A lone arginine stood on a strand of bacterial 6,7-dimethyl-8-ribityllumazine synthase, in a site otherwise rich in aspartates and glycine-bearing loops. An 88-residue minibinder faced this site with its first and third helices. Every structure here was computed, so each effect on binding is a prediction rather than a measurement.

Target sequence: MTQAITGRTDGAGLRIGIVAALWNDFITGKLLEGALETLQLHGVHEDDVTVVRCPGSFEIPIVASTMAESGCYDAIVTLGVVIKGDTAHFEYVSGPVADSIARISVDTGIPCVFGVLTTYTIEQAQERAGGGMGNKGAEAAVVALQMASILTQLDEAHARQES

Starting binder: GYLQSVLRDLRRLFRHAGRRIRLAESDEEPREAVRELREELRRVAREAAPGLSPGERREVEELAARLVVMAEAVVEEWRERRRERERR

Backbone model:
């Protein structure tokens, strides 16, 4: 029989880090609220959540890397907003940030969740920050819980095979 | 590389101990979690040492020491929360 591992969302006893950019705070603030509410709903104690506010999305990776390398966190949520219509800046920020977050996860073994909105317009970002299209910050928090669960289950499964 | 995998193992052991402590319902379990963490960290460092340079061994030892201090801090946080609950 095929064995399947799926992520659980029970947050009890987990320590979560959040990196949230200040740029476009009228949107990123709502992403942060959504993430915090979701973590609380799933049982993460408020004193077990650490929030770091950094200037913009380009600064997220170094903060996330520092947090991941500390060993203190079971998962890290990264939150930001990049709007395409400003300049070529969209391509120079959104892609490198996403690549860096994925690399940090693989290199440290700590799930670092990409919760950065990359949209064409401000209105699209607002829709996804608590508007009609949900809250990307809340979704990222759920993913963080699921990934912490998946990695724990894998560790347990591998320990049984090695003993 | 090999160093990074060793460091990942040390951090993983700490995270499991930390969660165990935060979920504990009695004084015995946090003490046991820290004791077992020390033993596991020593074992991983000892087993890894032949494949590491002297500088890499120091890096592993330094992280292991920090993780024990951090685990003791988690126990103190747990105790404080317990004392506050008992006062209510």
């Amino acid at each position: 029989m095929t064995q399947a591992i799926t992520g659980r969302t029970d947050g009890a006893g987990l320590r979560i880090g959040i990196v949230a950019a200040l740029w476009n705070d009228f949107i990123t603030g709502k992403l942060l609220e959504g993430a915090l509410e979701t973590l609380q709903l799933h049982g993460v104690h408020e004193d077990d959540v650490t929030v770091v506010r950094c200037p913009g999305s380009f600064e997220i990776p170094i903060v996330a890397s520092t947090m991941a390398e500390s060993g203190c966190y079971d998962a890290i949520v990264t939150l930001g907003v990049v709007i395409k219509g400003d300049t070529a800046h969209f391509e120079y920020v959104s892609g490198p940030v996403a690549d860096s977050i994925a690399r940090i996860s693989v290199d440290t073994g700590i799930p670092c969740v990409f919760g950065v909105l990359t949209t064409y317009t401000i209105e699209q970002a607002q829709e996804r920050a608590g508007g009609g299209m949900g809250n990307k910050g809340a979704e990222a928090a759920v993913v963080a819980l699921q990934m912490a669960s998946i990695l724990t289950q894998l560790d347990e499964a591998h320990a049984r095979q090695e003993s | 590389g090999y160093l990074q995998s060793v460091l990942r193992d040390l951090r993983r052991l700490f995270r499991h101990a930390g969660r165990r402590i935060r979920l504990a319902e009695s004084d015995e379990e946090p003490r046991e979690a820290v004791r077992e963490l020390r033993e596991e960290l020593r074992r991983v460092a000892r087993e890894a040492a032949p494949g590491l340079s002297p500088g890499e061994r120091r890096e592993v030892e330094e992280l292991a020491a920090r993780l024990v201090v951090m685990a003791e801090a988690v126990v103190e946080e747990w105790r404080e929360r317990r004392r506050e609950r008992e006062r209510r």

Each candidate was built on the working design, meaning the best one so far, and compared with it.

## Candidate 1: R22A

R22A sharply weakened predicted affinity. On helix 1, binder R22 had hydrogen-bonded to the backbone of target G13 and formed a salt bridge with target D74. Alanine's methyl group can do neither, which may explain why no reliable binding pose emerged.

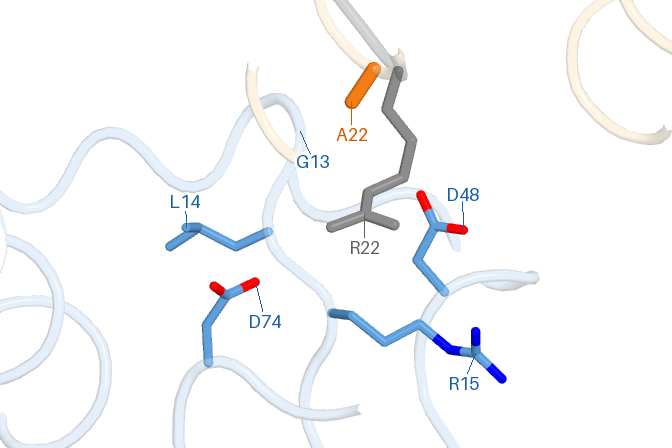
R22A overlaid on the earlier pose near target G13 and D74, with the old side chain gray, the new one orange and target residues blue. In every panel, a dashed line is a polar contact in that particular model; a bond that most other predictions lack is treated as absent in the text.

## Candidate 2: R19E/R22Y

The R19E/R22Y variant's modelled affinity appeared far lower than the working design's. Binder R19, also on helix 1, had hydrogen-bonded to the backbone of target D10 and A12. Glutamate cannot donate such bonds, and tyrosine cannot replace R22's salt bridge, so either substitution could have been responsible.

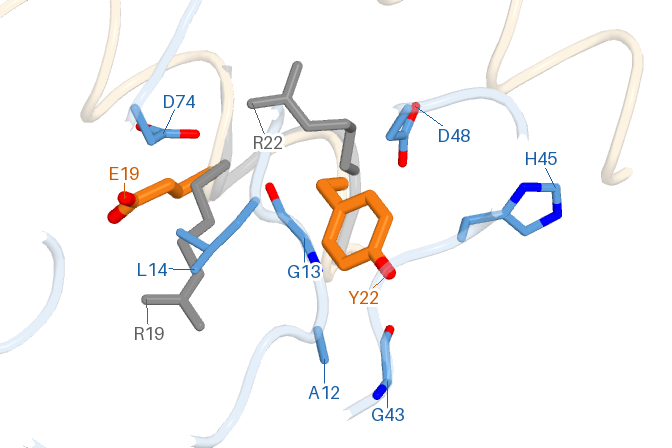
R19E/R22Y overlaid on the earlier pose beside target A12, G13 and D74.

## Candidate 3: R8L/R22T

My read on R8L/R22T: probably a large loss in computed affinity. Binder R8 had rested against target T108 and G109. Threonine at 22 is short and neutral, making the salt bridge to target D74 a likely casualty, though the two effects were not separated.

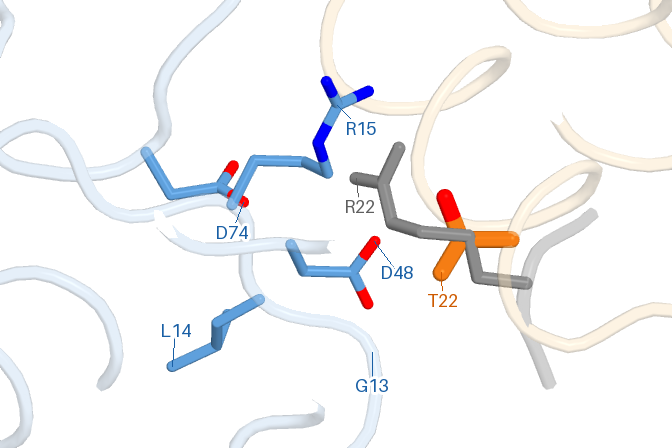
R22T near target G13, R15 and D74.

## Candidate 4: F14Y

F14Y left predicted affinity about where it was. Either ring lay against target G71, and the added hydroxyl found no new partner. Binder R11 stopped packing against target E69. The substitution was not kept.

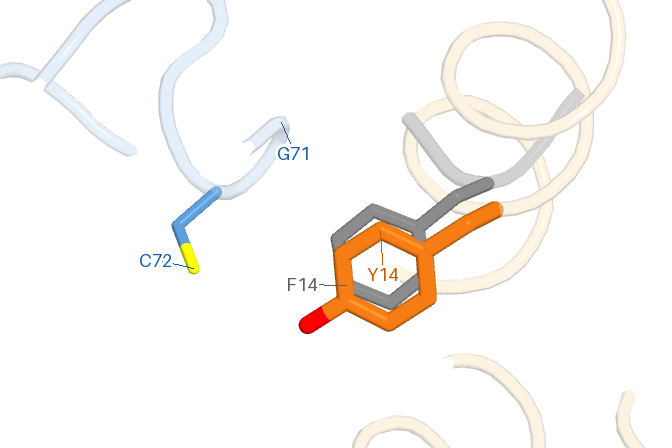
F14Y beside target G71 and C72.

## Candidate 5: R12H/L23A

With R12H/L23A, modelled affinity looked much lower. Binder R12 had formed a salt bridge with target D155, while binder L23 covered target A12 and G13. A mostly neutral histidine and a small alanine plausibly loosened helix 1 at both places.

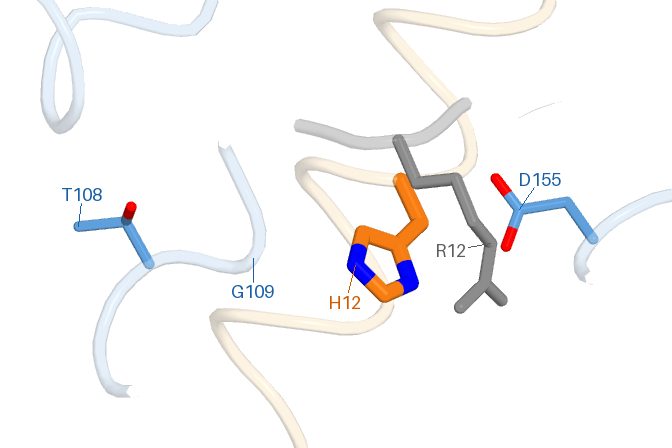
R12H near target T108, G109 and D155.

## Candidate 6: R15Q/R81M

I read R15Q/R81M as a steep drop in expected affinity. Binder R15 had leaned on target D74 and I110, and helix 3's R81 had touched target H45 and paired with target D48. Removing two positive charges beside aspartates probably cost electrostatic attraction.

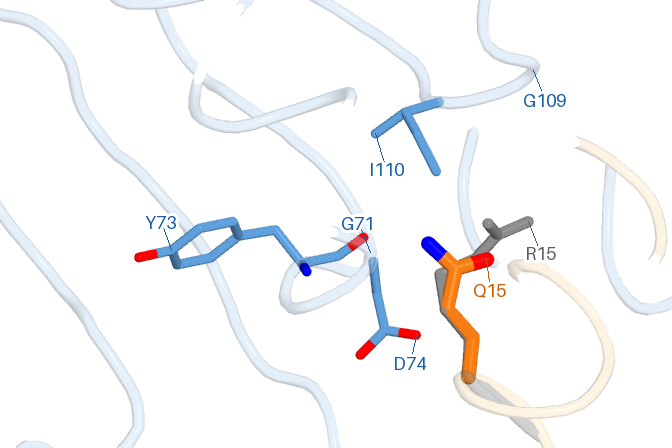
Binder R15Q overlaid on the earlier pose near target D74 and I110.

## Candidate 7: R8S/R11S/F14L

R8S/R11S/F14L greatly reduced predicted affinity. Binder R8 had met target T108 and G109, binder R11 had hydrogen-bonded to target E69's backbone, and binder F14 had covered target G71. Shrinking all three may have left this stretch of helix 1 with too little reach.

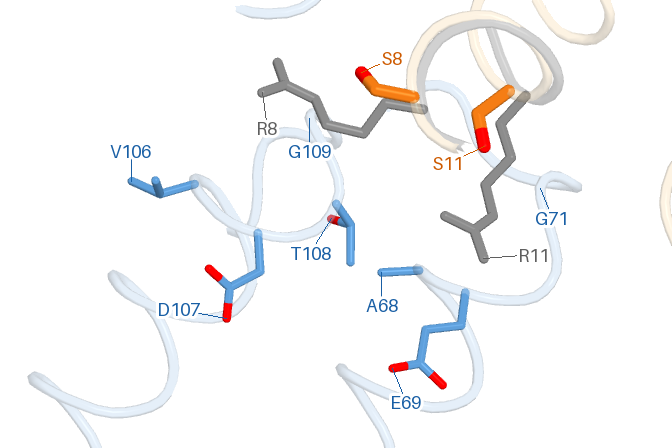
R8S and R11S overlaid on the earlier pose near target E69, G71 and T108.

## Candidate 8: R15N/M70L/R81Q

Computed affinity for R15N/M70L/R81Q seemed far below the working design's. On helix 3, binder M70 had touched target C72. Leucine's effect there was obscured by the accompanying swap of two aspartate-facing arginines for shorter, neutral amides.

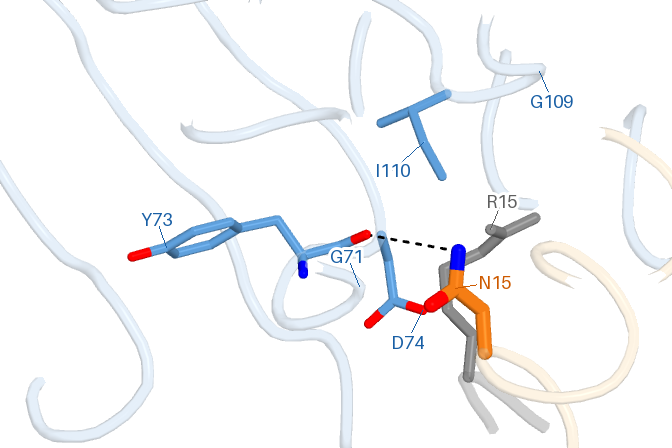
Binder R15N near target G71, D74 and I110.

## Candidate 9: R12V/R15M/R81K

My take on R12V/R15M/R81K: likely a major loss in predicted affinity. Lysine preserved the charge at binder position 81, but hydrophobic side chains replaced the arginines facing target D155 and D74. That one conserved charge was apparently not enough to hold the pose.

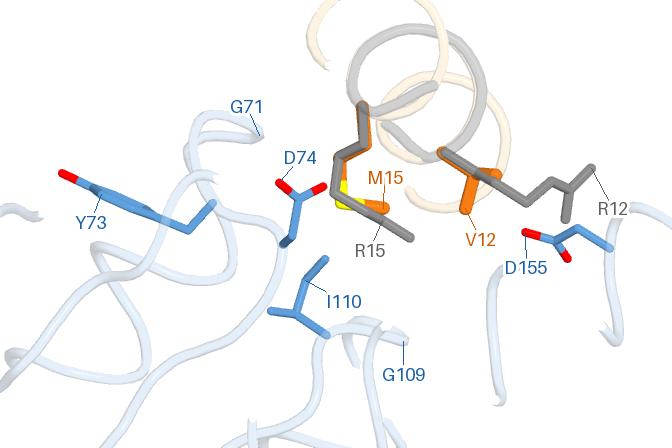
Binder R12V and R15M near target D74, I110 and D155.

## Candidate 10: R8Y/R15I/R19H

R8Y/R15I/R19H severely weakened modelled binding. These helix 1 arginines had reached target T108, I110 and the loop around A12, respectively. Rings and a branched side chain presumably could not reproduce their flexible reach, though no single substitution could be blamed.

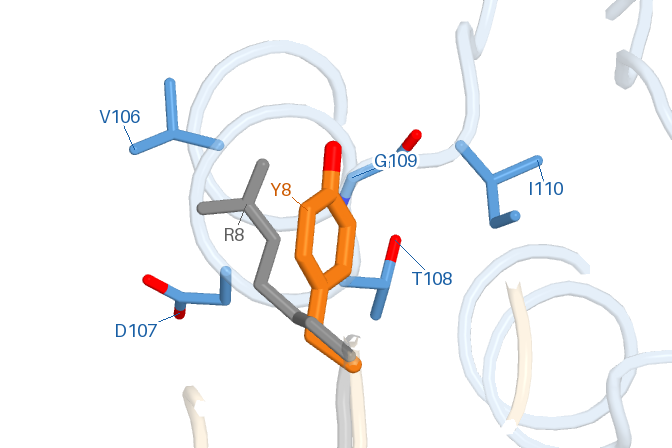
R8Y overlaid on the earlier pose beside target D107, T108 and G109.

## Candidate 11: R19Y

The R19Y variant's predicted affinity appeared much lower. This isolated binder R19, with its hydrogen bonds to target D10 and A12 and its packing against target G13 and L14. Arginine can donate to several backbone carbonyls at once, a job that tyrosine's single hydroxyl probably could not take over.

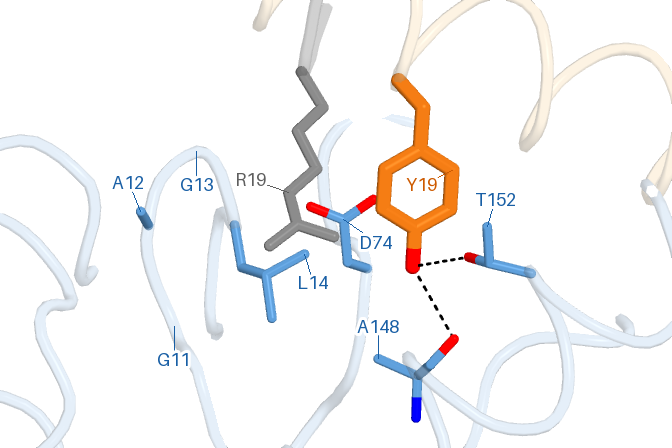
R19Y beside target A12, G13 and L14.

## Candidate 12: R15D

For R15D, my reading was a large fall in computed affinity. Binder R15 had lain against target D74 and I110, whereas the variant had no dependable pose. Aspartate is much shorter and would likely be repelled by the target's acidic side chain.

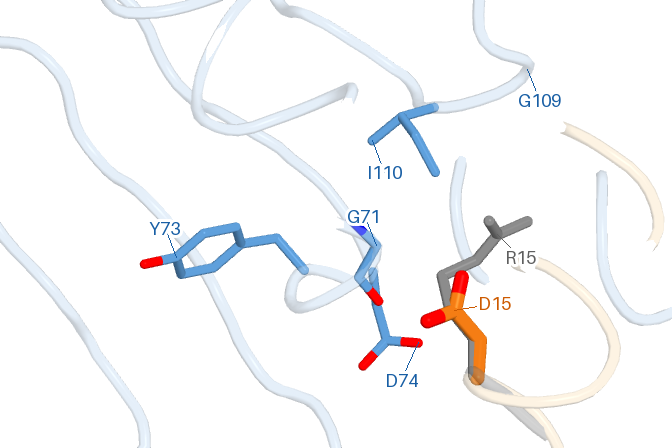
Binder R15D overlaid on the earlier pose near target D74 and I110.

## Candidate 13: D9E/L63E

D9E/L63E greatly improved predicted affinity and became the working design. Neither binder position, 9 on helix 1 or 63 on helix 3, touched the target consistently before or after.

Elsewhere, binder R15 gained packing against target G71, and binder R66 gained a hydrogen bond to target S70's backbone. Binder R22 also escaped the like charge of target R15. Against that, binder H16 lost its hydrogen bond to target D155, and binder R11 its packing against target E69. The binder may have settled differently, but the contacts did not reveal how either substitution caused this.

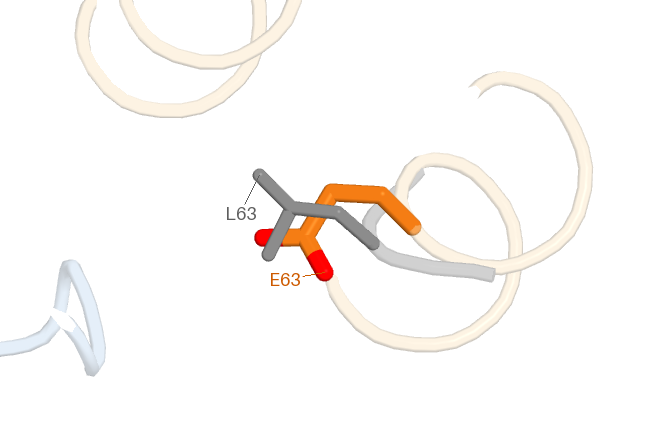
L63E, with no target residue near enough to draw.

## Candidate 14: R8L

With R8L, modelled affinity seemed about the same, and arginine stayed. Leucine gave up a hydrogen bond to target D107's backbone but still touched target T108. This tolerance suggested that R22T had driven candidate 3's result, although the background had since changed.

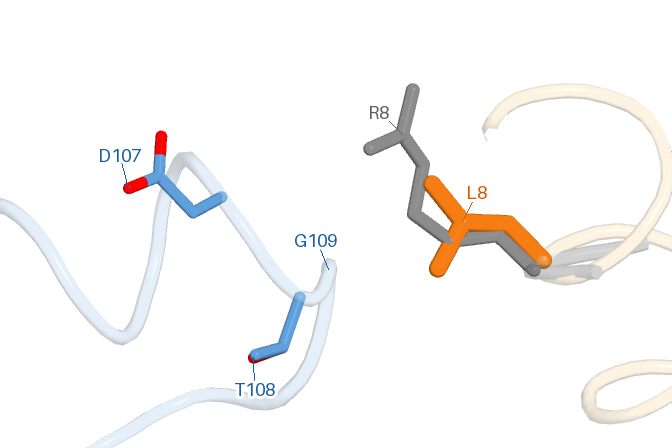
R8L beside target D107, T108 and G109.

## Candidate 15: V74D

My read on V74D: probably a gain in predicted affinity. The valine on helix 3 had made no lasting target contact, whereas the new binder D74 formed a salt bridge with target R15, the site's lone arginine. That pairing apparently outweighed the positive charges of binder R22 and R81, now close to the same residue. V74D joined the working design.

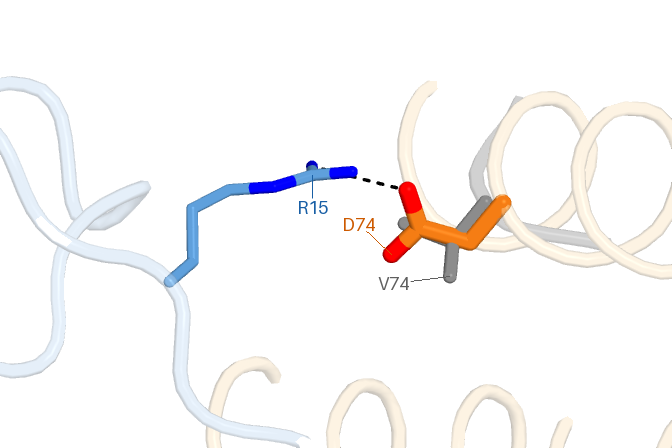
Binder V74D beside target R15.

## Candidate 16: R19L/L23E/M70L

R19L/L23E/M70L cut expected affinity drastically. Leucine at binder position 19 could not hydrogen-bond to the target loop, and glutamate put a charge where binder L23 had covered target A12 and G13. Both were plausible causes, and any effect of M70L beside target C72 was masked.

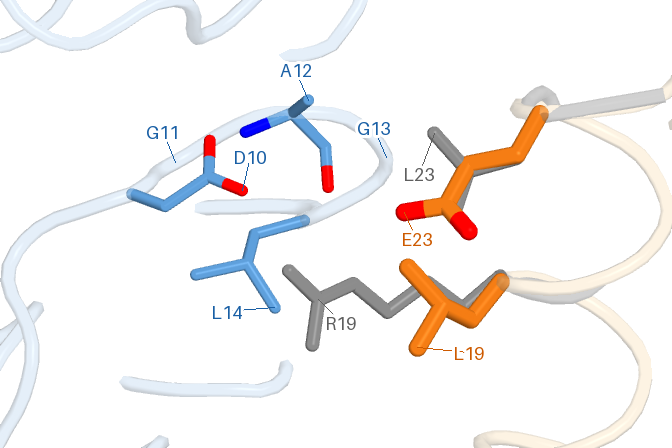
R19L and L23E overlaid on the earlier pose along target D10 to L14.

## Candidate 17: Y2F/M70L/E77Q

The Y2F/M70L/E77Q variant's computed affinity looked higher, and all three substitutions were kept. On helix 3, binder E77 had formed a salt bridge with target R15 but sat near the negative charges of target D47 and D48. Neutral glutamine held that arginine through a hydrogen bond without the repulsion.

This was the likeliest explanation, though it was not isolated. Binder position 2 had no stable target contact either way, and binder L70 only grazed target C72, where methionine had packed.

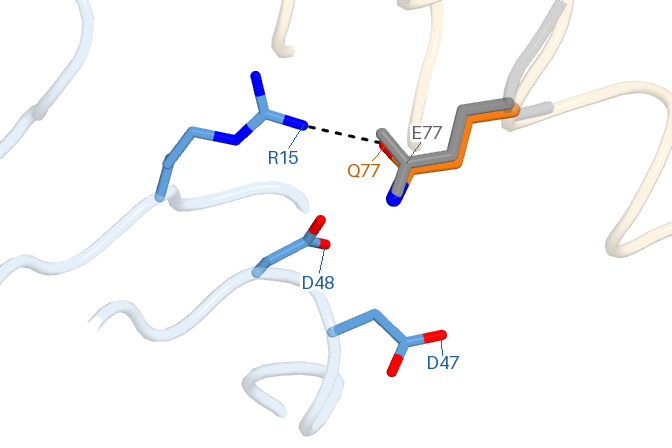
E77Q near target R15, D47 and D48.

## Candidate 18: F14Q

I took F14Q to be a large loss in predicted affinity. Glutamine scarcely reached target G71, and binder R11 and R15 lost their packing there too. New contacts from binder H16 to target T152 and binder L70 to target C72 did not compensate. Glycine leaves its backbone exposed, which probably suited the flat rings of phenylalanine and tyrosine better than a flexible amide.

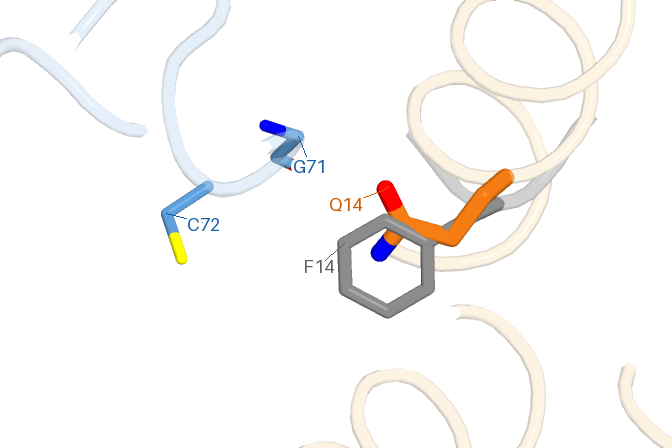
F14Q beside target G71 and C72.

## What the target wanted

The best design was candidate 17, carrying Y2F/D9E/L63E/M70L/V74D/E77Q. It was predicted to bind far better than the starting binder, with a confidently modelled interface.

Final binder: GFLQSVLRELRRLFRHAGRRIRLAESDEEPREAVRELREELRRVAREAAPGLSPGERREVEEEAARLVVLAEADVEQWRERRRERERR

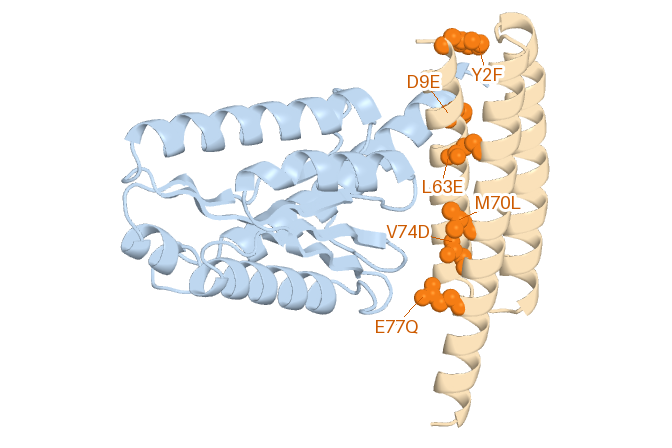
The final complex, with the target pale blue, the binder pale orange and side chains that differ from the start as orange spheres.

On binder helix 1, the predictions favored arginine at 19 and 22 to meet the target's loop backbone, and arginine at 15 beside target G71 and I110. They also favored an aromatic ring at 14 over target G71. Binder R12 and L23 looked worth keeping, though they changed only in combinations, while position 8 tolerated leucine.

On helix 3, the predictions favored an acid at binder position 74 and, less certainly, a neutral amide at 77, both engaging target R15. Binder R66 and R81 added links to target S70 and D48. Glutamates at binder positions 9 and 63 were favored as a pair, for unclear reasons. The changes to avoid were stripping helix 1 of its central arginines, giving up the ring at 14, and placing acids beside the target's aspartates.